Nanobody design against an Opitutaceae metallopeptidase family protein

The target was a metallopeptidase family protein from Opitutaceae, or possibly one domain of it. Its site combined helices and loops, with a proline-rich stretch beside a hydrophobic patch bordered by charged residues.

Target sequence: MTLNDLRKIAAAEISATIAELSPPLRPHAERIPVLCHDHPSPEILGAEFEPDILGLFVGPAHGDSIGDEVGPPTQILLFLSNLWDYAEHDRETFLDEVHITYLHELGHYFGWDEDDLAERDLD

Starting nanobody (VHH) sequence: QVQLQESGGGLVQPGGSLRLSCAASGSISSYKAFGWYRQPPGKQREWVATIISENFIDYADSVKGRFAISRDNAKNTVYLQMNDLKPEDTAVYYCNAGFFFDNSWGQGTQVTVSS

Predicted structure:
Amino acid sequence: MTLNDLRKIAAAEISATIAELSPPLRPHAERIPVLCHDHPSPEILGAEFEPDILGLFVGPAHGDSIGDEVGPPTQILLFLSNLWDYAEHDRETFLDEVHITYLHELGHYFGWDEDDLAERDLD
Amino acid sequence: QVQLQESGGGLVQPGGSLRLSCAASGSISSYKAFGWYRQPPGKQREWVATIISENFIDYADSVKGRFAISRDNAKNTVYLQMNDLKPEDTAVYYCNAGFFFDNSWGQGTQVTVSS
């Protein structure tokens, strides 16, 4: 599997995931960009994150960006090589983890904590 | 499962107000997002408003400033306060409750705004 192959199947999985979301959530998920990178850049990692993170929610959650705040726009990042390695190079496991990682980061946009996410096995 | 029952619809003149209620029963603790939708005559169902928490409330552009969604957790009820009603707001209004992929629809309540 090349990086371009991984990007294609991940994009298809994310699109299918968004289409299945419940009606109160889907309009909001559709507006959040999902960016697929090879690995997290040093700027993304800073001192805070490990290089093997699978995904990241960046920017304000809904309602947190109102007013004078300056910073990166709301987006979800997926790190395809980390996801592929985590899946032990198995396609089905990779797609499952893309699905879970996307939903986990989307949950942060909605303001849900790890206990909320655990109710749907997204922790 | 979660059962939803809308009420509060009716006939109102342009510029009038109505308050819709959506009462939830059943396994409602499992659902964390609530929305209102409407289906105008001869059109597809369209999103009106979403409430997840006090800090996550959003509206379709066509209703911003006129409609207000709210939730009473003690009564397990979601409300839609509709002010300055227009003929274009005529529709069957549905509530939906969900969490990620799980959701339930109500049966709908008719709102008719007639000049």
């Amino acid at each position: 599997m090349t990086l371009n192959d991984l990007r294609k199947i991940a994009a298809a999985e994310i699109s299918a995931t968004i289409a299945e979301l419940s009606p109160p959530l889907r309009p909001h998920a559709e507006r959040i960009p999902v960016l697929c990178h090879d690995h997290p850049s040093p700027e993304i990692l800073g001192a805070e994150f490990e290089p093997d993170i699978l995904g990241l929610f960046v920017g304000p959650a809904h309602g947190d960006s109102i007013g004078d705040e300056v910073g990166p726009p709301t987006q979800i990042l997926l790190f395809l090589s980390n996801l592929w390695d985590y899946a032990e190079h198995d396609r089905e496991t990779f797609l499952d983890e893309v699905h879970i990682t996307y939903l986990h980061e989307l949950g942060h946009y909605f303001g849900w904590d790890e206990d909320d996410l655990a109710e749907r096995d997204l922790d | 499962q979660v059962q939803l029952q809308e009420s509060g619809g009716g006939l109102v003149q342009p510029g009038g107000s109505l308050r819709l209620s959506c009462a939830a029963s059943g396994s409602i603790s499992s659902y964390k997002a609530f929305g209102w939708y409407r289906q105008p005559p001869g059109k597809q169902r369209e999103w009106v408003a979403t409430i997840i928490s006090e800090n996550f409330i959003d509206y379709a552009d066509s209703v911003k400033g006129r409609f207000a969604i709210s939730r009473d957790n003690a009564k397990n009820t979601v409300y839609l306060q509709m002010n300055d009603l227009k003929p274009e707001d005529t529709a069957v209004y549905y509530c939906n409750a969900g969490f990620f992929f799980d959701n339930s629809w109500g049966q709908g309540t008719q709102v008719t705004v007639s000049s």

The structures here were modeled, so every effect on binding should be read as a prediction. Residues were numbered sequentially along each chain, without an antibody numbering scheme. Each round changed the best binder so far, called the reference, and was compared with it.

1. The first changes were F34V in CDR1 and F100L and F101L in CDR3. Binder F34 had grazed target P24, F100 had packed against target L103, W112, L117, R120 and L122, and F101 against target T17, E20, L21, H99 and L103. The variant was expected to be a weaker binder. Both leucines reached less of the target, and neither touched L103. Lost hydrophobic coverage was a likely cause, though the changes were not separated.

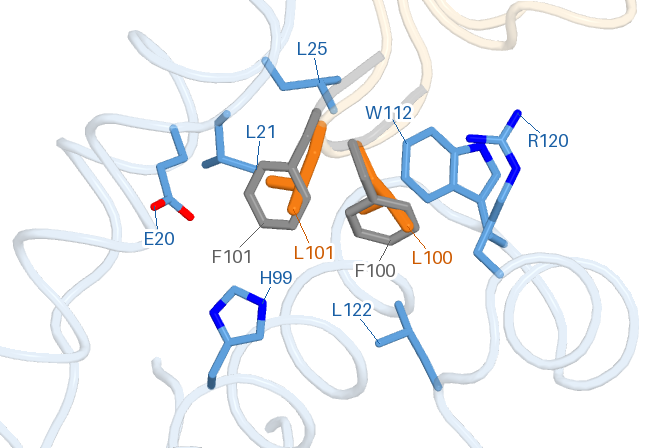
F100L and F101L near target L21, W112 and R120, with old side chains gray, new ones orange and target residues blue. Each close-up shows one of several predicted models, with close polar atoms joined by dashes; the text follows the consensus of the predictions, so the two can differ.

2. Y31F removed the hydroxyl from a CDR1 tyrosine that only brushed target R120. Predicted binding stayed about the same, and the starting design remained the reference. Phenylalanine made the same marginal contact, suggesting that the hydroxyl contributed little.

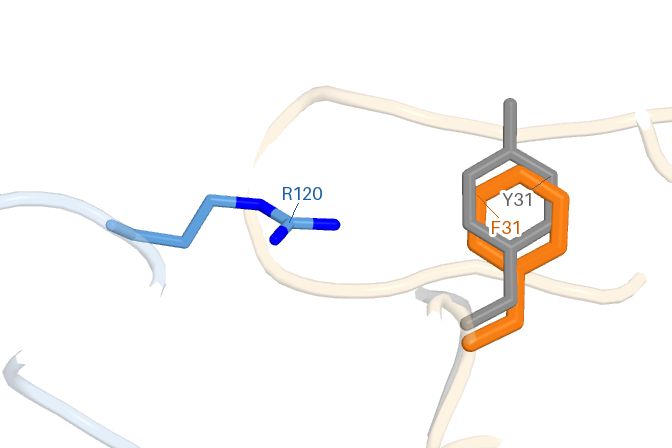
Y31F beside target R120.

3. D58E, F101L and N103G came together. In CDR2, D58 had rested against target H28 and H62 and formed a salt bridge with target R31. Binder F101 had covered the patch around target L21, and N103 had met target S22 and P23. A far weaker binder was expected. The variant could not be placed reliably on the target, leaving no contacts to show which change mattered.

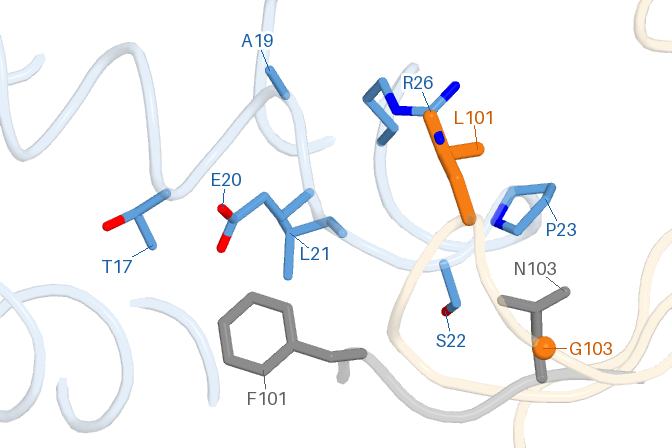
F101L and N103G laid onto the reference pose, near target E20, L21, S22 and P23.

4. D58I replaced the aspartate paired with target R31, while A97D altered a CDR3 residue with no consistent target contact. This design was expected to be a stronger binder and became the reference, carrying both changes forward. In a shifted pose, I58 lay against target P24 and D97 formed a salt bridge with target R120. Binder K32 also gained a bridge to target D113, while losing one to E119. Either the nonpolar contact with proline or the new charge pairing could have helped.

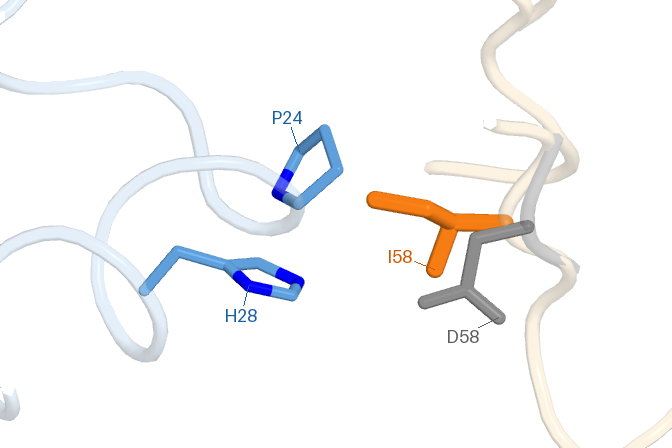
D58I near target P24 and H28, with the old binder laid onto the new pose.

5. I52M changed a CDR2 residue nestled against target L25, F110 and W112. The result was expected to be a much weaker binder, and no dependable pose emerged. Methionine is also hydrophobic but is longer and more flexible, so this spot probably needed the compact, branched shape of isoleucine.

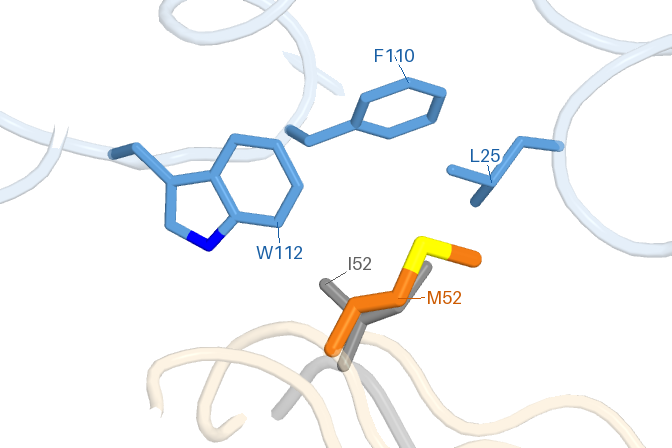
I52M among target L25, F110 and W112.

6. This round combined F56L, D97N and F99S. Binder F56 had contacted target H28, H62 and F110, D97 had paired with target R120, and F99 had covered target W112, L117, R120 and L122. Together they were expected to give a weaker binder. The pose moved, and L56 kept the old partners and added target Y109. N97 lost the salt bridge, however, and S99 offered only a backbone hydrogen bond to target S22. The CDR3 losses were a plausible explanation.

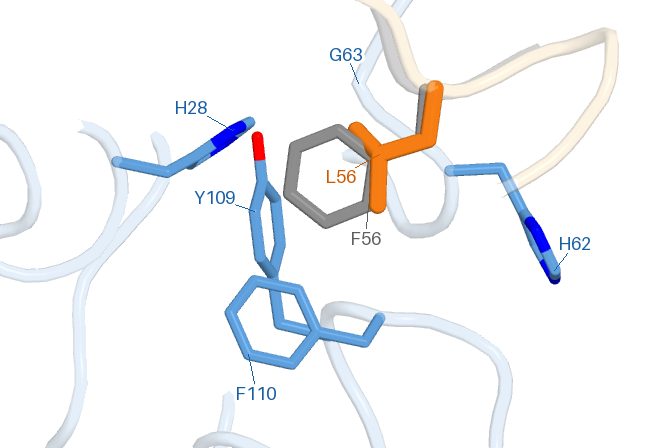
F56L near target H28, H62, Y109 and F110, with the old binder laid onto the new pose.

7. Y31G removed the side chain that lightly touched target R120. The expectation was a weaker binder. Although G31 made a backbone hydrogen bond to target W112, binder K32 lost its bridge to target D113. Glycine's flexibility may have loosened CDR1.

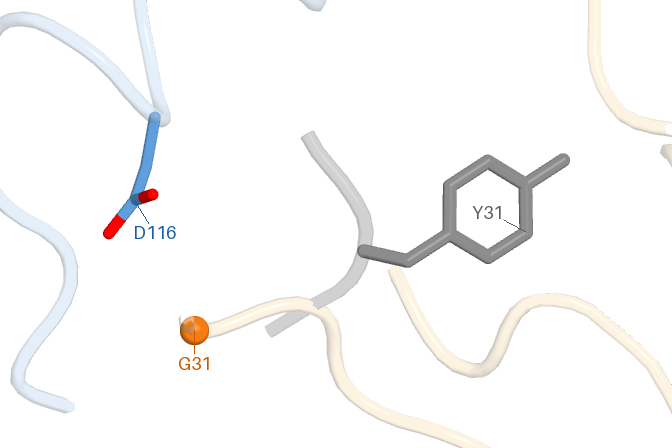
Y31G near target D116, with the old binder laid onto the new pose.

8. F99W enlarged the ring lying against target W112, L117, R120 and L122. This variant was expected to be a weaker binder than the reference. Tryptophan kept most of those partners but lost L117, and binder K32 again parted from target D113. The bulkier ring probably fitted the patch less well.

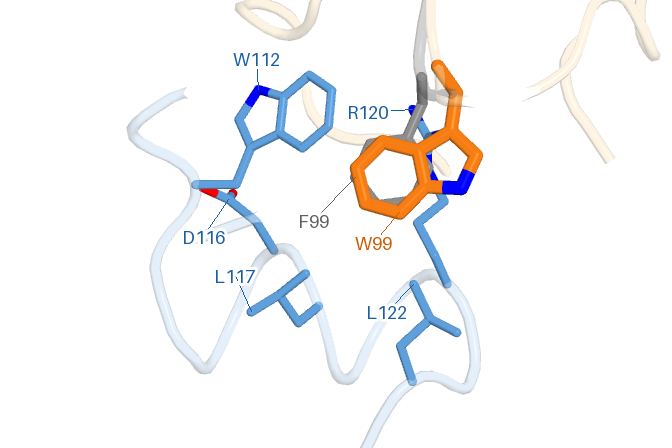
F99W against target W112, L117, R120 and L122.

9. S29L and Y31F altered CDR1 residues that skimmed target E119 and R120, respectively. The pair was expected to make a weaker binder. L29 packed against E119, F31 had no lasting contact, and the bridge from binder K32 to target D113 disappeared. Since Y31F had been neutral in round 2, suspicion fell on placing leucine at a charged edge, although that earlier test used a different reference.

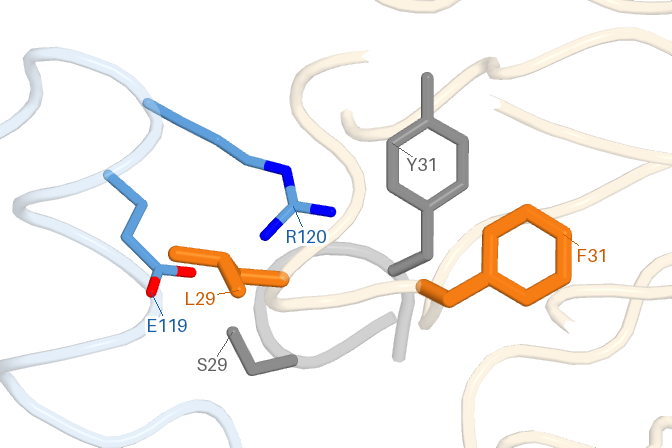
S29L and Y31F beside target E119 and R120.

10. S30D, K32N and D97S were made together. Binder S30 had grazed target E119 and R120, K32 had leaned on target W112 and bridged to D113 and D116, and D97 had paired with target R120. A much weaker binder was expected, with no trustworthy pose. Removing the salt-bridging side chains while adding negative charge near an acidic stretch may have spoiled the electrostatic match.

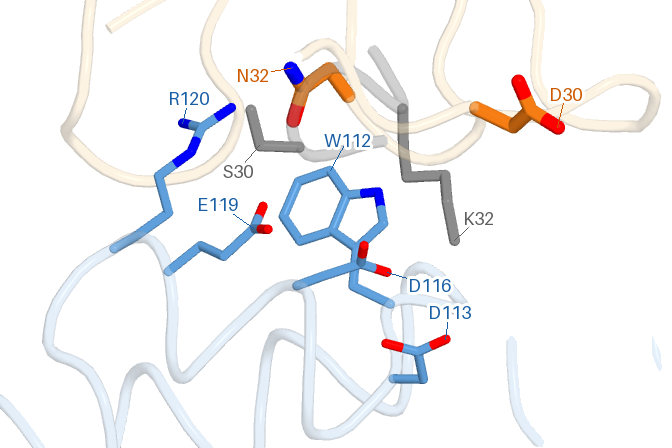
K32N and S30D laid onto the reference pose, near target D113, D116, E119 and R120.

11. F100V shrank a residue that contacted target L21, L103, L106, F110, W112 and L122, with a backbone hydrogen bond to S22. The design was expected to be a weaker binder. The pose shifted, and valine packed only against target E20. It was apparently too short to fill the hydrophobic space the ring had occupied.

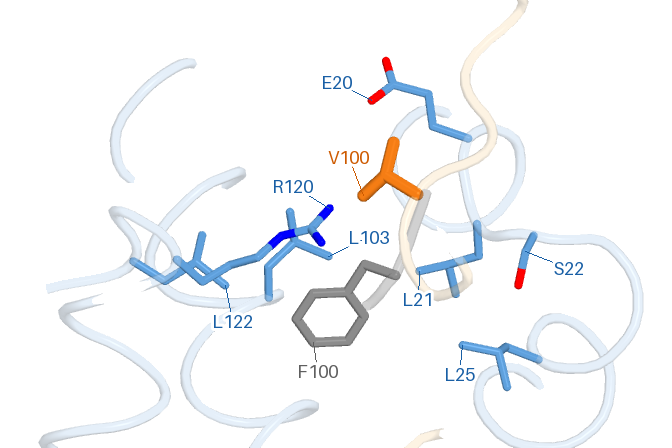
F100V near target E20, L21, L103 and L122.

12. I52N put an amide in place of the isoleucine touching target L25, F110 and W112. A far weaker binder was predicted, and its position on the target was uncertain. Burying a polar group among these nonpolar side chains was probably costly, and asparagine, like methionine, lacked isoleucine's shape.

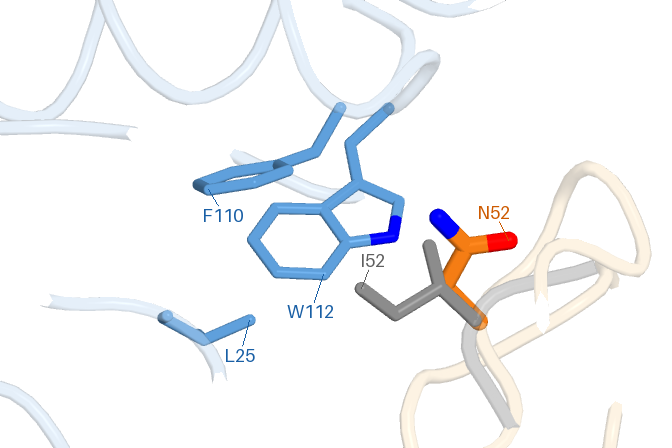
I52N laid onto the reference pose, among target L25, F110 and W112.

13. F99Q exchanged the ring on target W112, L117, R120 and L122 for a flexible polar chain. It was expected to yield a weaker binder. Glutamine only brushed target S22, L25 and R120, and the bridges from binder K32 and D97 to target D113 and R120 were lost. Together with round 8, this suggested that the position needed both the size and the nonpolar character of phenylalanine.

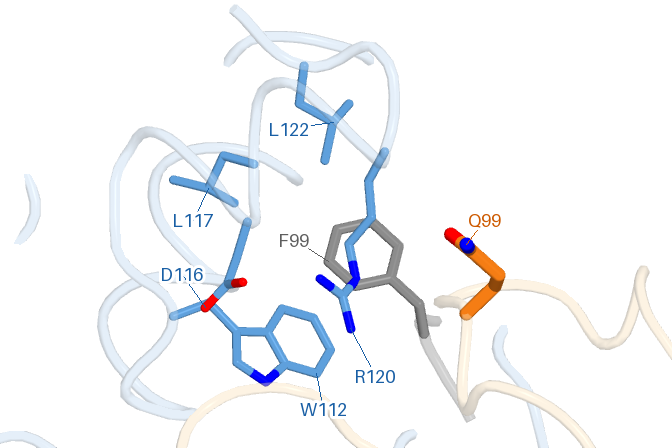
F99Q near target W112, L117, R120 and L122.

14. S53T added a methyl group to a CDR2 serine with no persistent target contact. Expected to be a stronger binder, this variant became the reference. T53 packed against target G111, while binder I28 and S29 gained contacts with target E119, and binder A33 with target W112. The methyl probably filled a small gap and helped the neighboring CDR1 settle.

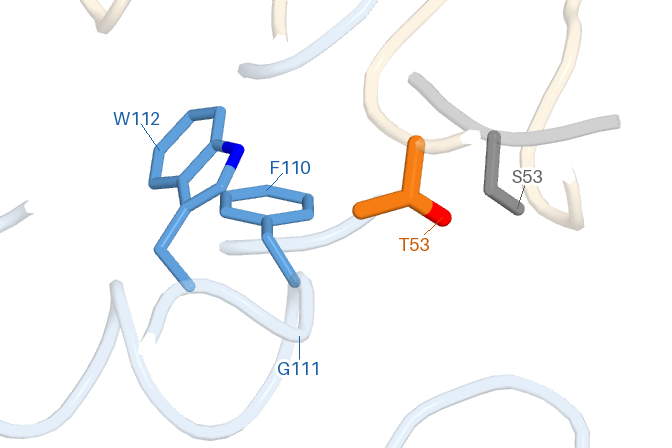
S53T beside target F110, G111 and W112.

15. I52R, F99L and F101L were combined. Binder I52 had sat against target L25, F110 and W112, F99 against target W112, L117, R120 and L122, and F101 against target E20, L21 and L103. The combination was expected to be a far weaker binder and gave no reliable pose. A long, charged residue at position 52 was a likely cause given rounds 5 and 12, but losing the rings could also have contributed.

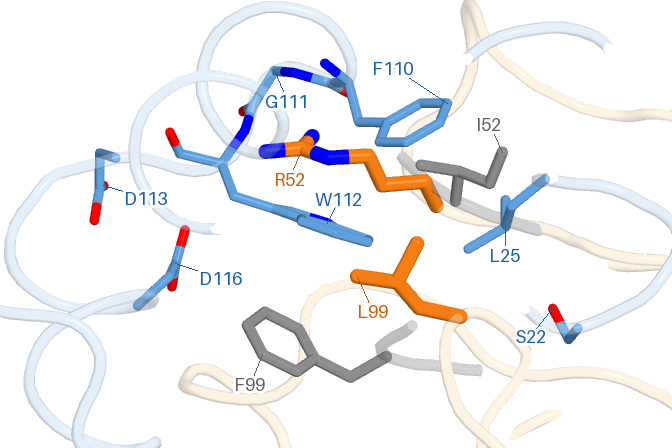
F99L and I52R laid onto the reference pose, near target L25, F110 and W112.

16. Y31I, G98A and F101R came together. Binder Y31 had lightly touched target R120, G98 had grazed target L25 and W112, and F101 had rested on target E20, L21 and L103. The result was expected to be a stronger binder, and all the changes were kept. In a shifted pose, A98 made a backbone hydrogen bond to target S22, and R101 hydrogen-bonded to the backbone of target A19 and E20, despite lying near the like charge of target R26. Binder K32 gained contacts with target R120 and L122, while I28 and S29 left target E119. The new hydrogen bonds may have outweighed the losses, but no single change could be credited.

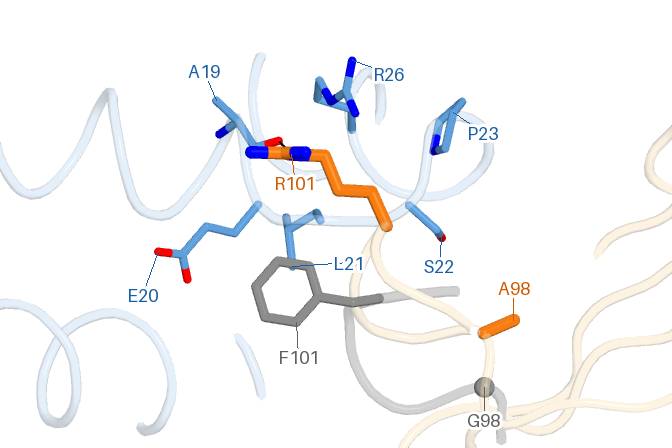
F101R and G98A near target A19, E20, S22 and R26, with the old binder laid onto the new pose.

The best design came from round 16 and carried Y31I, S53T, D58I, A97D, G98A and F101R. It was expected to be a far stronger binder than the start, and its interface was modeled with confidence.

Final sequence: QVQLQESGGGLVQPGGSLRLSCAASGSISSIKAFGWYRQPPGKQREWVATIITENFIIYADSVKGRFAISRDNAKNTVYLQMNDLKPEDTAVYYCNDAFFRDNSWGQGTQVTVSS

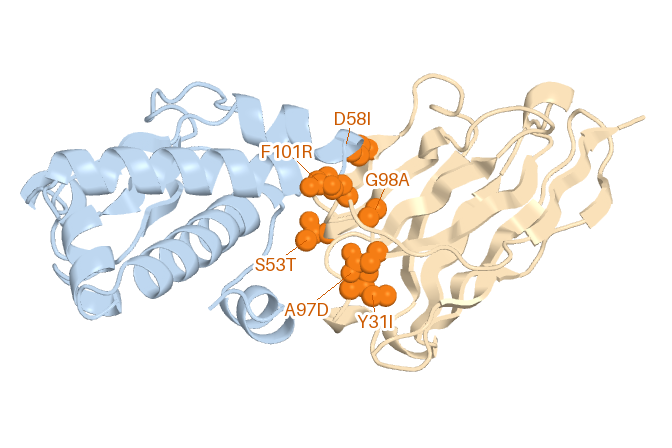
The whole final complex, with the target pale blue, the binder pale orange and side chains that differ from the start as orange spheres.

The predictions favored a closely fitted hydrophobic center. In CDR2, this meant isoleucine at 52 against target L25, F110 and W112, and threonine at 53 beside target G111, with binder F56 and I58 covering the area around target H28. In CDR3, phenylalanine was favored at 99 and 100. In the final pose, binder F99 reached target L21, L25, L103, F110 and W112, while F100 lay against target E20, L21 and L103.

Around that center, the favored design used binder positions 98, 99 and 101 to hydrogen-bond with target A19, E20 and S22, so position 101 did not have to be aromatic. Lysine at binder 32 lay along target W112, R120 and L122. Aspartate at 97 arrived with isoleucine at 58, but the salt bridges gained in that round were absent from the final interface and did not appear essential. The predictions argued against methionine or polar residues at binder 52, larger or polar residues at 99, smaller ones at 100, and glycine at 31.